Scientist: The target is a STAS/SEC14 domain-containing protein from Gammaproteobacteria.

Target sequence: MKGQITITHEGDHIKVLADGEKSYQFAEALWSQVIDECQKNQCFNVLGIATTTVPIETYDALEMADLFERLEIDGQYRIAWVEMNPEAYRTIFFIESVLSNRGLPGRVFLEVEEARNWLLKASHS

Starting nanobody, numbered sequentially: QVQLVESGGGSVQAGGSLRLSCAASGSTSSIDIMGWFRQAPGKEREGVAALIVFNGRTYYADSVKGRFTVSLDNAKNTVYLQMNSLKPEDTALYYCAAITEFYSKLLDPSKYDYWGQGTQVTVSA

Predicted complex (target, then binder):
């Protein structure tokens, strides 16, 4: 997975650029690294951007909710995830619903500008 | 700060090829997107091609798909626009541009922060 994930702290949020499949192994690696970076920088606003899309059938929404719970990704995190591909967006939107029903964080967007505005609304520049 | 310098423009007959170069200098590690734009006399500036630095993924305006190729040489901090099968309607001043903050609309000139001086491409019938 070299060159598939970039995570940077940008002051008021953690920026994640992702390119690769949405397999459970990829998701576990990605979110573990994101959590580590959030804790290191004491910044819990996350803007994730999927620059390519892979089939979602490699993991399901219940497994993602279980992963979030296992990694202790809870309400202290504010997470905006952007799927630039409309087909991938529809699939990922199911995951948002499962997370929300369990009180877990995560909201999905098609547009980076919308996601950034939602994520940083309370911290207005 | 980022500086962009284009080269490679010139005059060519229809059906010919040109390769434009854009050398980036300064804080180049902060660049998320590189783009090529063009402006013909009496027309608004339009997006031609863009490249996401993170993964090399490329985007093209419909009018140039299959004829133009954007690429990046990381070692030289240089982005190229290979223009093949040139038509008189490709005649324009061509600009290199860069964004240091990710946006969804990759061919929207209003989203780009840094611009080169432009290089003229003239295609004769």
């Amino acid at each position: 997975m070299k060159g598939q994930i970039t995570i940077t702290h940008e002051g008021d949020h953690i920026k994640v650029l992702a390119d690769g499949e949405k397999s459970y192994q990829f998701a576990e690696a990605l979110w573990s690294q994101v959590i580590d970076e959030c804790q290191k920088n004491q910044c819990f606003n996350v803007l994730g951007i999927a620059t390519t899309t892979v089939p979602i059938e490699t993991y399901d929404a219940l497994e993602m909710a279980d992963l979030f719970e296992r990694l202790e990704i809870d309400g202290q995190y504010r997470i905006a995830w952007v799927e630039m591909n409309p087909e991938a967006y529809r699939t990922i939107f199911f995951i948002e619903s499962v997370l929300s029903n369990r009180g877990l964080p995560g909201r999905v967007f098609l547009e980076v500008e919308e996601a950034r505005n939602w994520l940083l609304k309370a911290s207005h520049s | 700060q980022v500086q962009l310098v284009e080269s490679g423009g010139g005059s060519v007959q229809a059906g010919g090829s040109l390769r434009l170069s854009c050398a980036a200098s300064g804080s180049t590690s902060s660049i998320d997107i590189m783009g090529w734009f063009r402006q013909a006399p009496g027309k608004e500036r339009e997006g031609v091609a863009a490249l996401i630095v993170f993964n090399g993924r490329t985007y093209y305006a419909d009018s140039v798909k299959g004829r133009f190729t954007v690429s990046l040489d990381n070692a030289k901090n240089t982005v190229y626009l290979q223009m093949n099968s040139l038509k008189p309607e490709d005649t324009a001043l061509y600009y290199c541009a860069a964004i240091t903050e990710f946006y969804s609309k990759l061919l929207d000139p209003s989203k780009y922060d840094y611009w080169g001086q432009g290089t003229q491409v003239t295609v004769s019938a």

All structures here, and all verdicts on binding, are computed rather than measured.

Predict the direction in which the binder mutations N55P/F102L shift affinity.

Colleague: Sharply downward, by prediction. In the starting template, N55 in CDR2 hydrogen-bonds to target D19 and T51, while F102 in CDR3 rests on target L17, I49, T51, M84 and V112. The variant cannot be placed reliably. Proline may distort CDR2, but either mutation could be responsible.

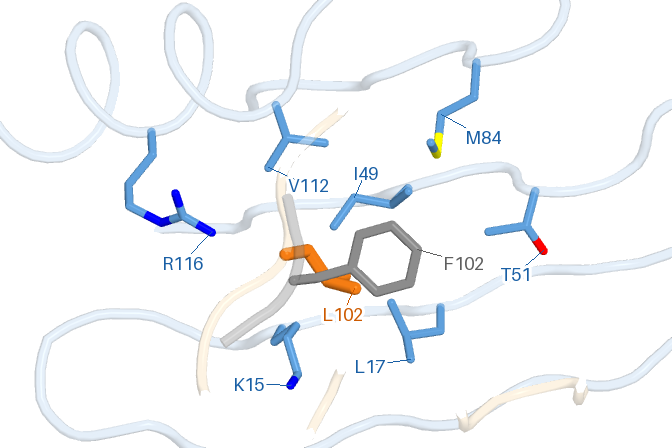
F102L near target L17, I49 and M84, with the old side chain gray, the new one orange and target residues blue. Dashes in these pictures mark polar contacts in a single prediction; some don't hold up in repeat predictions, and the text doesn't count them.

Scientist: Does I52M/N55V strengthen binding?

Colleague: No, predicted binding gets weaker, and the pose is uncertain. In CDR2, I52 lies against target T51, and methionine is longer and more flexible. Valine at 55 cannot make asparagine's side-chain hydrogen bonds, and its branching may crowd the loop.

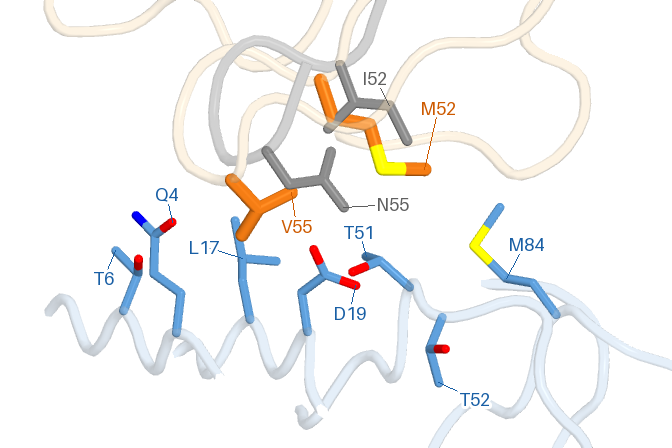
I52M/N55V near target D19 and T51.

Scientist: Is T58A/F102L/K105R bad news for binding?

Colleague: Neither good nor bad in the prediction, so the template stays. Position 58 has no lasting target contact, and R105 preserves lysine's salt bridge to target E111. L102 reaches fewer residues than phenylalanine but keeps target L17, I49 and the backbone hydrogen bond to R116. That tolerance casts suspicion on the proline in round one.

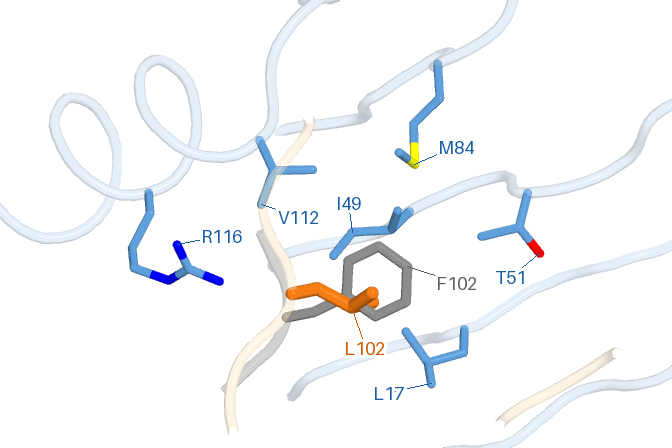
F102L near target L17, I49 and R116.

Scientist: Is binding gained or reduced with I52V/E101Y?

Colleague: Reduced, as modelled. Valine shortens the side chain touching target T51, and tyrosine removes the charge behind the salt bridge from CDR3's E101 to target R116. Without a dependable pose, neither can be singled out.

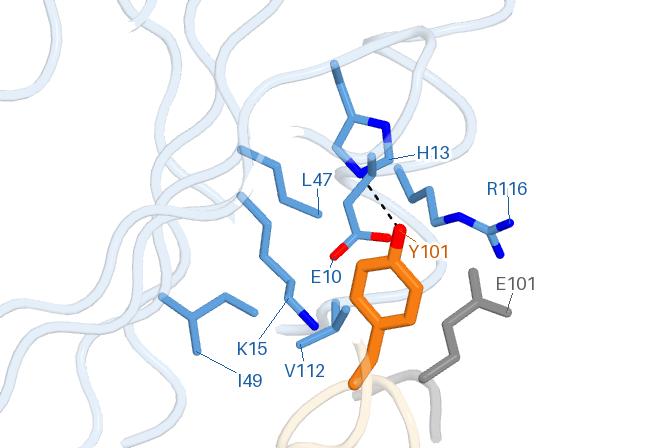
E101Y near target K15 and R116.

Scientist: Does the Y59V/S104L variant hold on more tightly?

Colleague: Seemingly not; its predicted grip loosens, and its placement is unclear. Binder Y59 only grazes target T51 and M84. Binder S104 sits against target E111 and hydrogen-bonds to the V112 backbone, a polar setting that may not suit leucine.

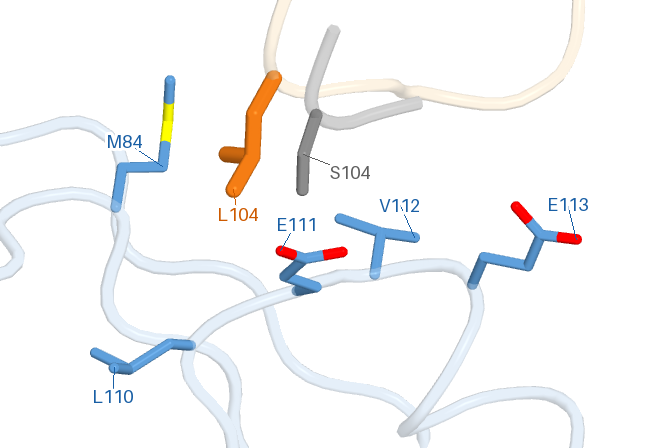
S104L near target E111 and V112.

Scientist: Should I prioritize R57Y/S104E?

Colleague: No particular reason; computed binding is about the same, and the template stands. In CDR2, position 57 shifts its contact from target T52 to T53. E104 keeps the hydrogen bond to target V112 and adds packing against M84 and V112, but brings negative charge near E111. Binder E101 also loses its salt bridge, so gains and losses may cancel.

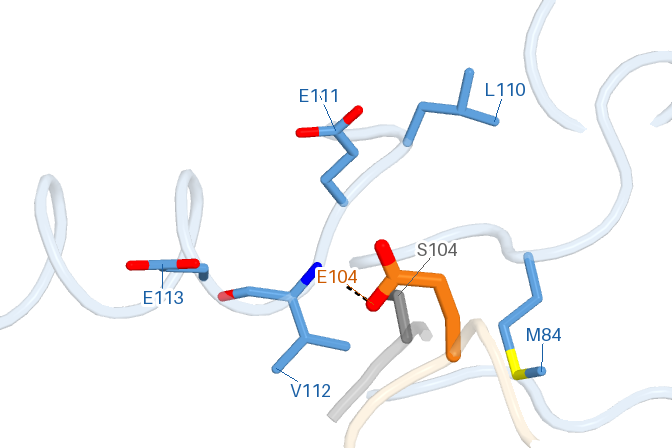
S104E near target M84, E111 and V112.

Scientist: Which way does F54L/E101D/S104D shift affinity?

Colleague: Affinity likely drops, with no trustworthy pose. F54 in CDR2 spreads across target strand residues Q4 to T6 and L17 to D19, which leucine may cover poorly. D101 has less reach toward target R116, and D104 adds charge near E111. Their effects cannot be separated.

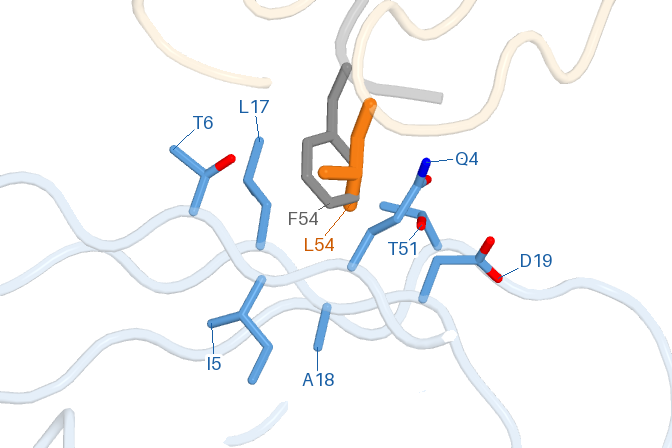
F54L near target Q4, T6, L17 and D19.

Scientist: Does N55A/Y103T strengthen binding?

Colleague: Yes, predicted binding strengthens, and this becomes the template. A55 still touches target D19 without asparagine's hydrogen bonds, so those appear dispensable. Alanine may fit where proline and valine struggle. In CDR3, T103 hydrogen-bonds to target E113, which tyrosine only leaned against. Either mutation could supply the gain.

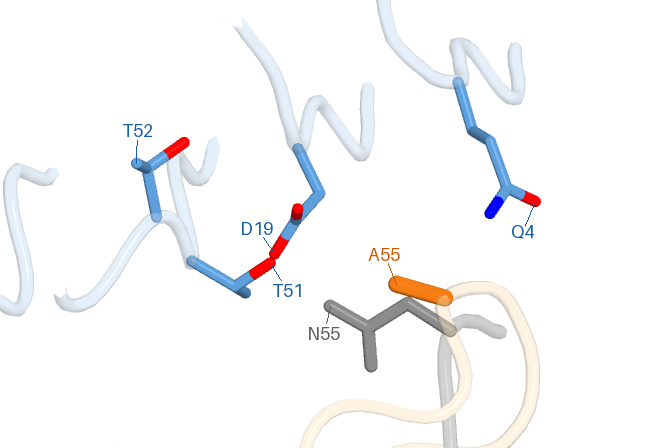
N55A near target D19 and T51.

Scientist: Is F102M/S104D bad news?

Colleague: No, the prediction is good news, and both mutations join the template. Flexible, hydrophobic M102 keeps target L17, I49 and the backbone bond to R116, while giving up T51 and M84. D104 retains the hydrogen bond to target V112 and adds packing on M84 and V112. That snugger fit may outweigh repulsion from E111, though the pair shares the credit.

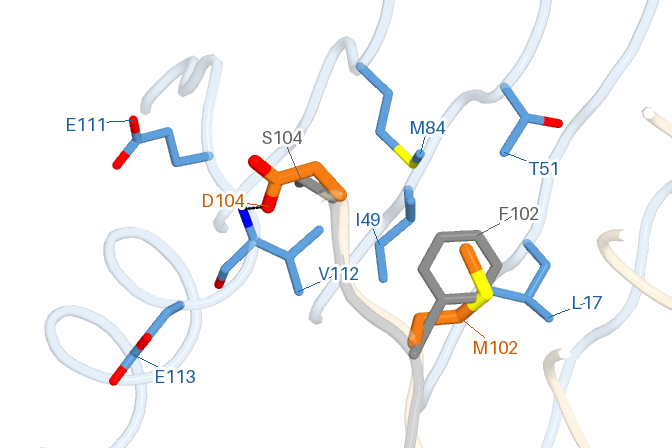
F102M/S104D near target L17, I49, M84, E111 and V112.

Scientist: Is binding gained or reduced with M102L/D104S?

Colleague: Greatly reduced, by prediction. L102 holds only target I49, losing L17 and the bond to R116. S104 hydrogen-bonds to the backbone of target L110 instead of V112, and D32 in CDR1 loses its salt bridge to target K15. The binder seems to shift. Leucine and serine coexist without penalty in round three, so context evidently matters.

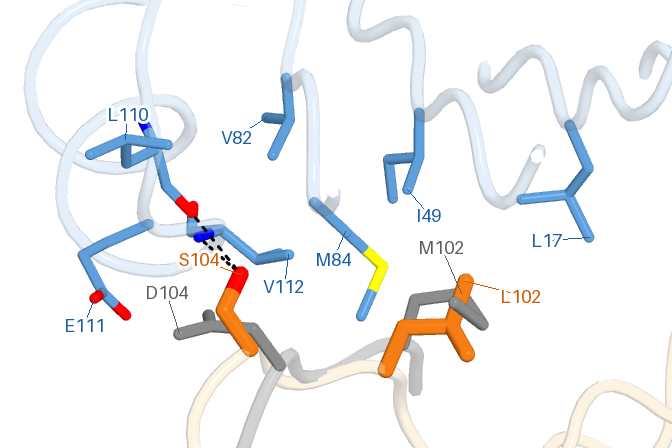
M102L/D104S near target L17, I49, L110 and V112.

Scientist: Does R57V/M102Q/D104V hold on more tightly?

Colleague: Seemingly not; the modelled grip is far looser and the pose unresolved. Template R57 now forms a salt bridge with target D19 and a hydrogen bond with T53, which valine cannot do. Q102 brings a polar amide to the hydrophobic patch at target L17 and I49, and V104 has no hydrogen-bonding side chain. Each could hurt.

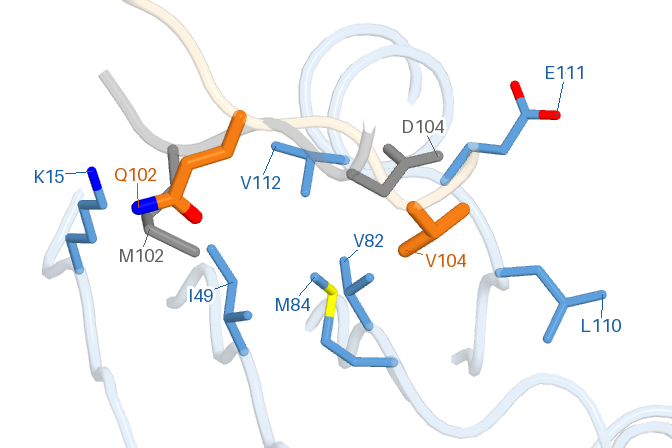
M102Q/D104V near target I49, M84 and V112.

Scientist: Should I prioritize F54I/Y59E/K105R?

Colleague: No, deprioritize it; predicted binding falls steeply, and no convincing pose emerges. Isoleucine replaces the flat ring lying over target Q4, L17, A18, D19 and T51, while E59 adds charge at the interface's edge. K105R is tolerated in round three, making the other two likelier causes.

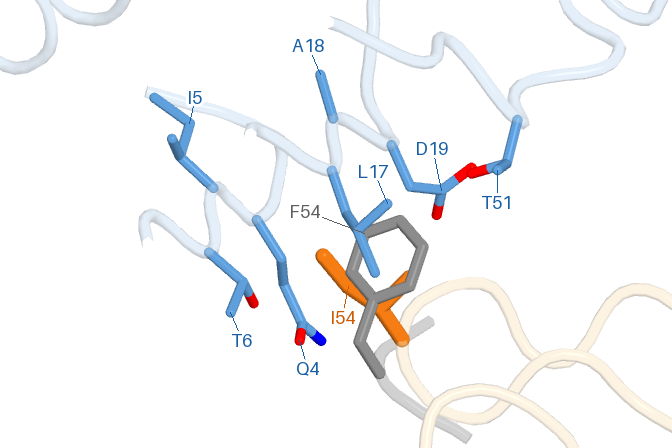
F54I near target Q4, L17 and D19.

Scientist: Predict how Y59R/T103G shifts affinity.

Colleague: Downward; it likely drops. R59 loses tyrosine's light touch on the target. In this template T103 only brushes target M84 and V112, as does G103. Binder M102 slips off target L17, and other contacts rearrange. Glycine may loosen CDR3, but the contacts offer no clear explanation.

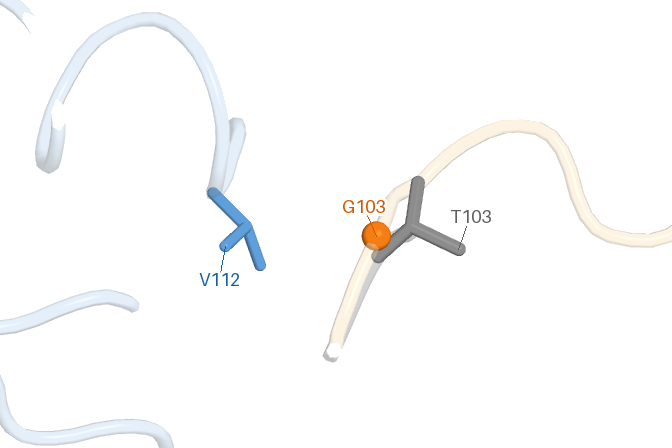
T103G near target V112.

Scientist: Does D32G/F54L strengthen binding?

Colleague: No, computed binding is much weaker, and the placement is unreliable. Glycine removes the charge that pairs with target K15, and leucine removes the ring at 54. Every variant lacking that ring has fared worse, although always with other mutations present.

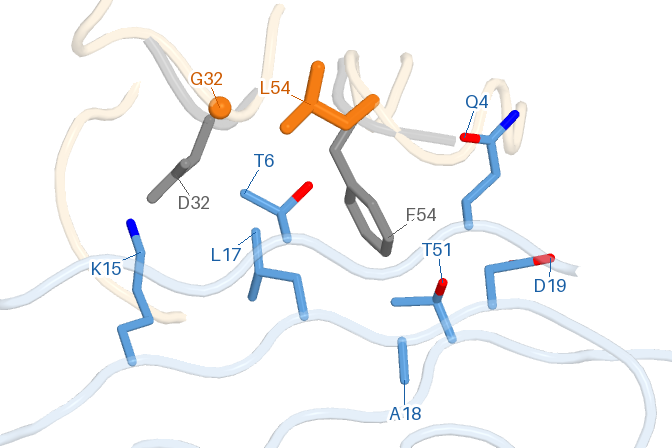
D32G/F54L laid onto the template's pose, near target K15, L17 and D19.

Scientist: Is T28V/I99N/E101S bad news?

Colleague: No, it is predicted to be good news, and all three enter the template. Positions 28 in CDR1 and 99 in CDR3 have no persistent target contact before or after. S101 trades the salt bridge with target R116 for a backbone hydrogen bond, and binder R57 gains a bond to the backbone of target T51. The loops may settle better, but the contacts do not reveal which mutation helps.

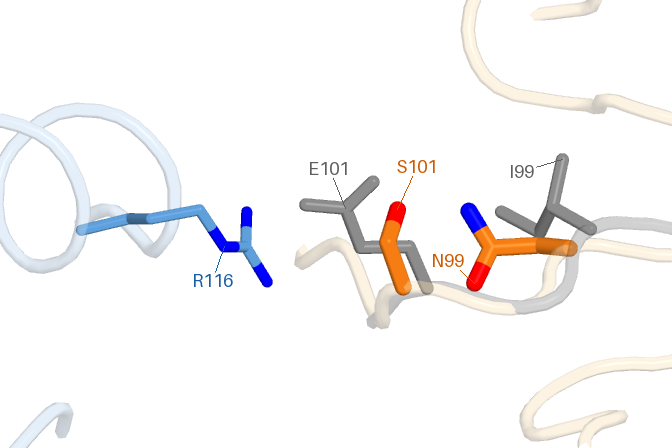
I99N/E101S with target R116.

Scientist: Is binding gained or reduced with D32T/A55V/D104E?

Colleague: Heavily reduced in the prediction, with the pose in doubt. T32 cannot form the salt bridge to target K15, V55 adds bulk beside target D19, and E104 lengthens the acid near target E111. Glutamate at 104 is tolerated in round six, which points tentatively to the other two.

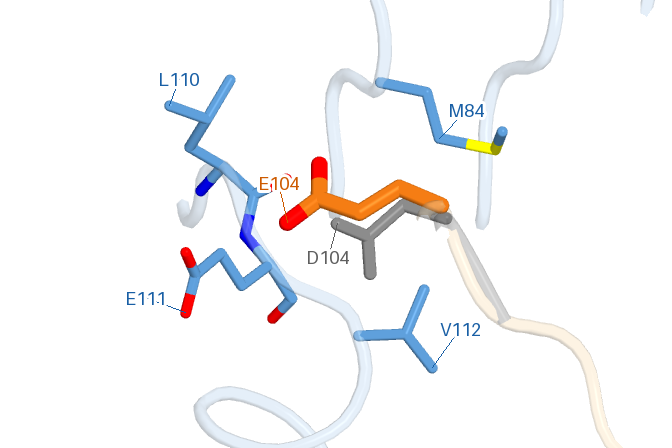
D104E laid onto the template's pose, near target M84, E111 and V112.

Scientist: Which design is best overall?

Colleague: The round fifteen template, carrying T28V/N55A/I99N/E101S/F102M/Y103T/S104D. It is predicted to bind far better than the start, with moderate confidence in its interface.

Final sequence: QVQLVESGGGSVQAGGSLRLSCAASGSVSSIDIMGWFRQAPGKEREGVAALIVFAGRTYYADSVKGRFTVSLDNAKNTVYLQMNSLKPEDTALYYCAANTSMTDKLLDPSKYDYWGQGTQVTVSA

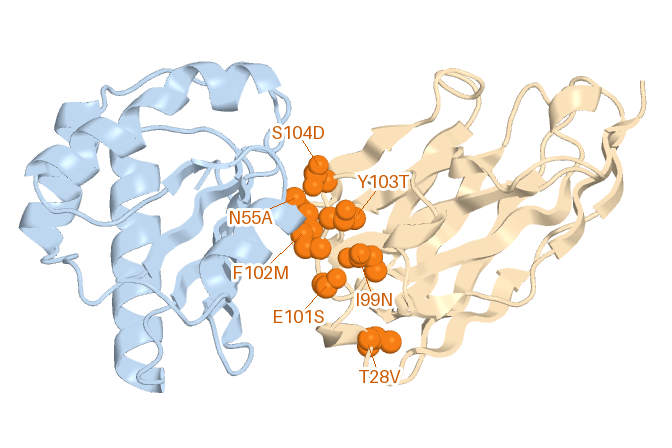
The final complex, with the target pale blue, the binder pale orange and side chains that differ from the start as orange spheres.

Scientist: What does this target want from a binder?

Colleague: The predictions favor an aromatic F54 across the target's strands, I52 against target T51, and a small alanine at 55. They favor hydrophobic methionine at 102 on target L17 and I49, and aspartate at 104 hydrogen-bonding to the V112 backbone. Binder D32, R57 and K105 supply opposite charges to target K15, D19 and E111, while serine suffices at 101 beside target R116.

They disfavor losing the ring at 54 or the acid at 32, proline or valine at 55, glutamine at 102, and leucine or valine at 104. Because the mutations come in groups, each single-position preference remains an inference.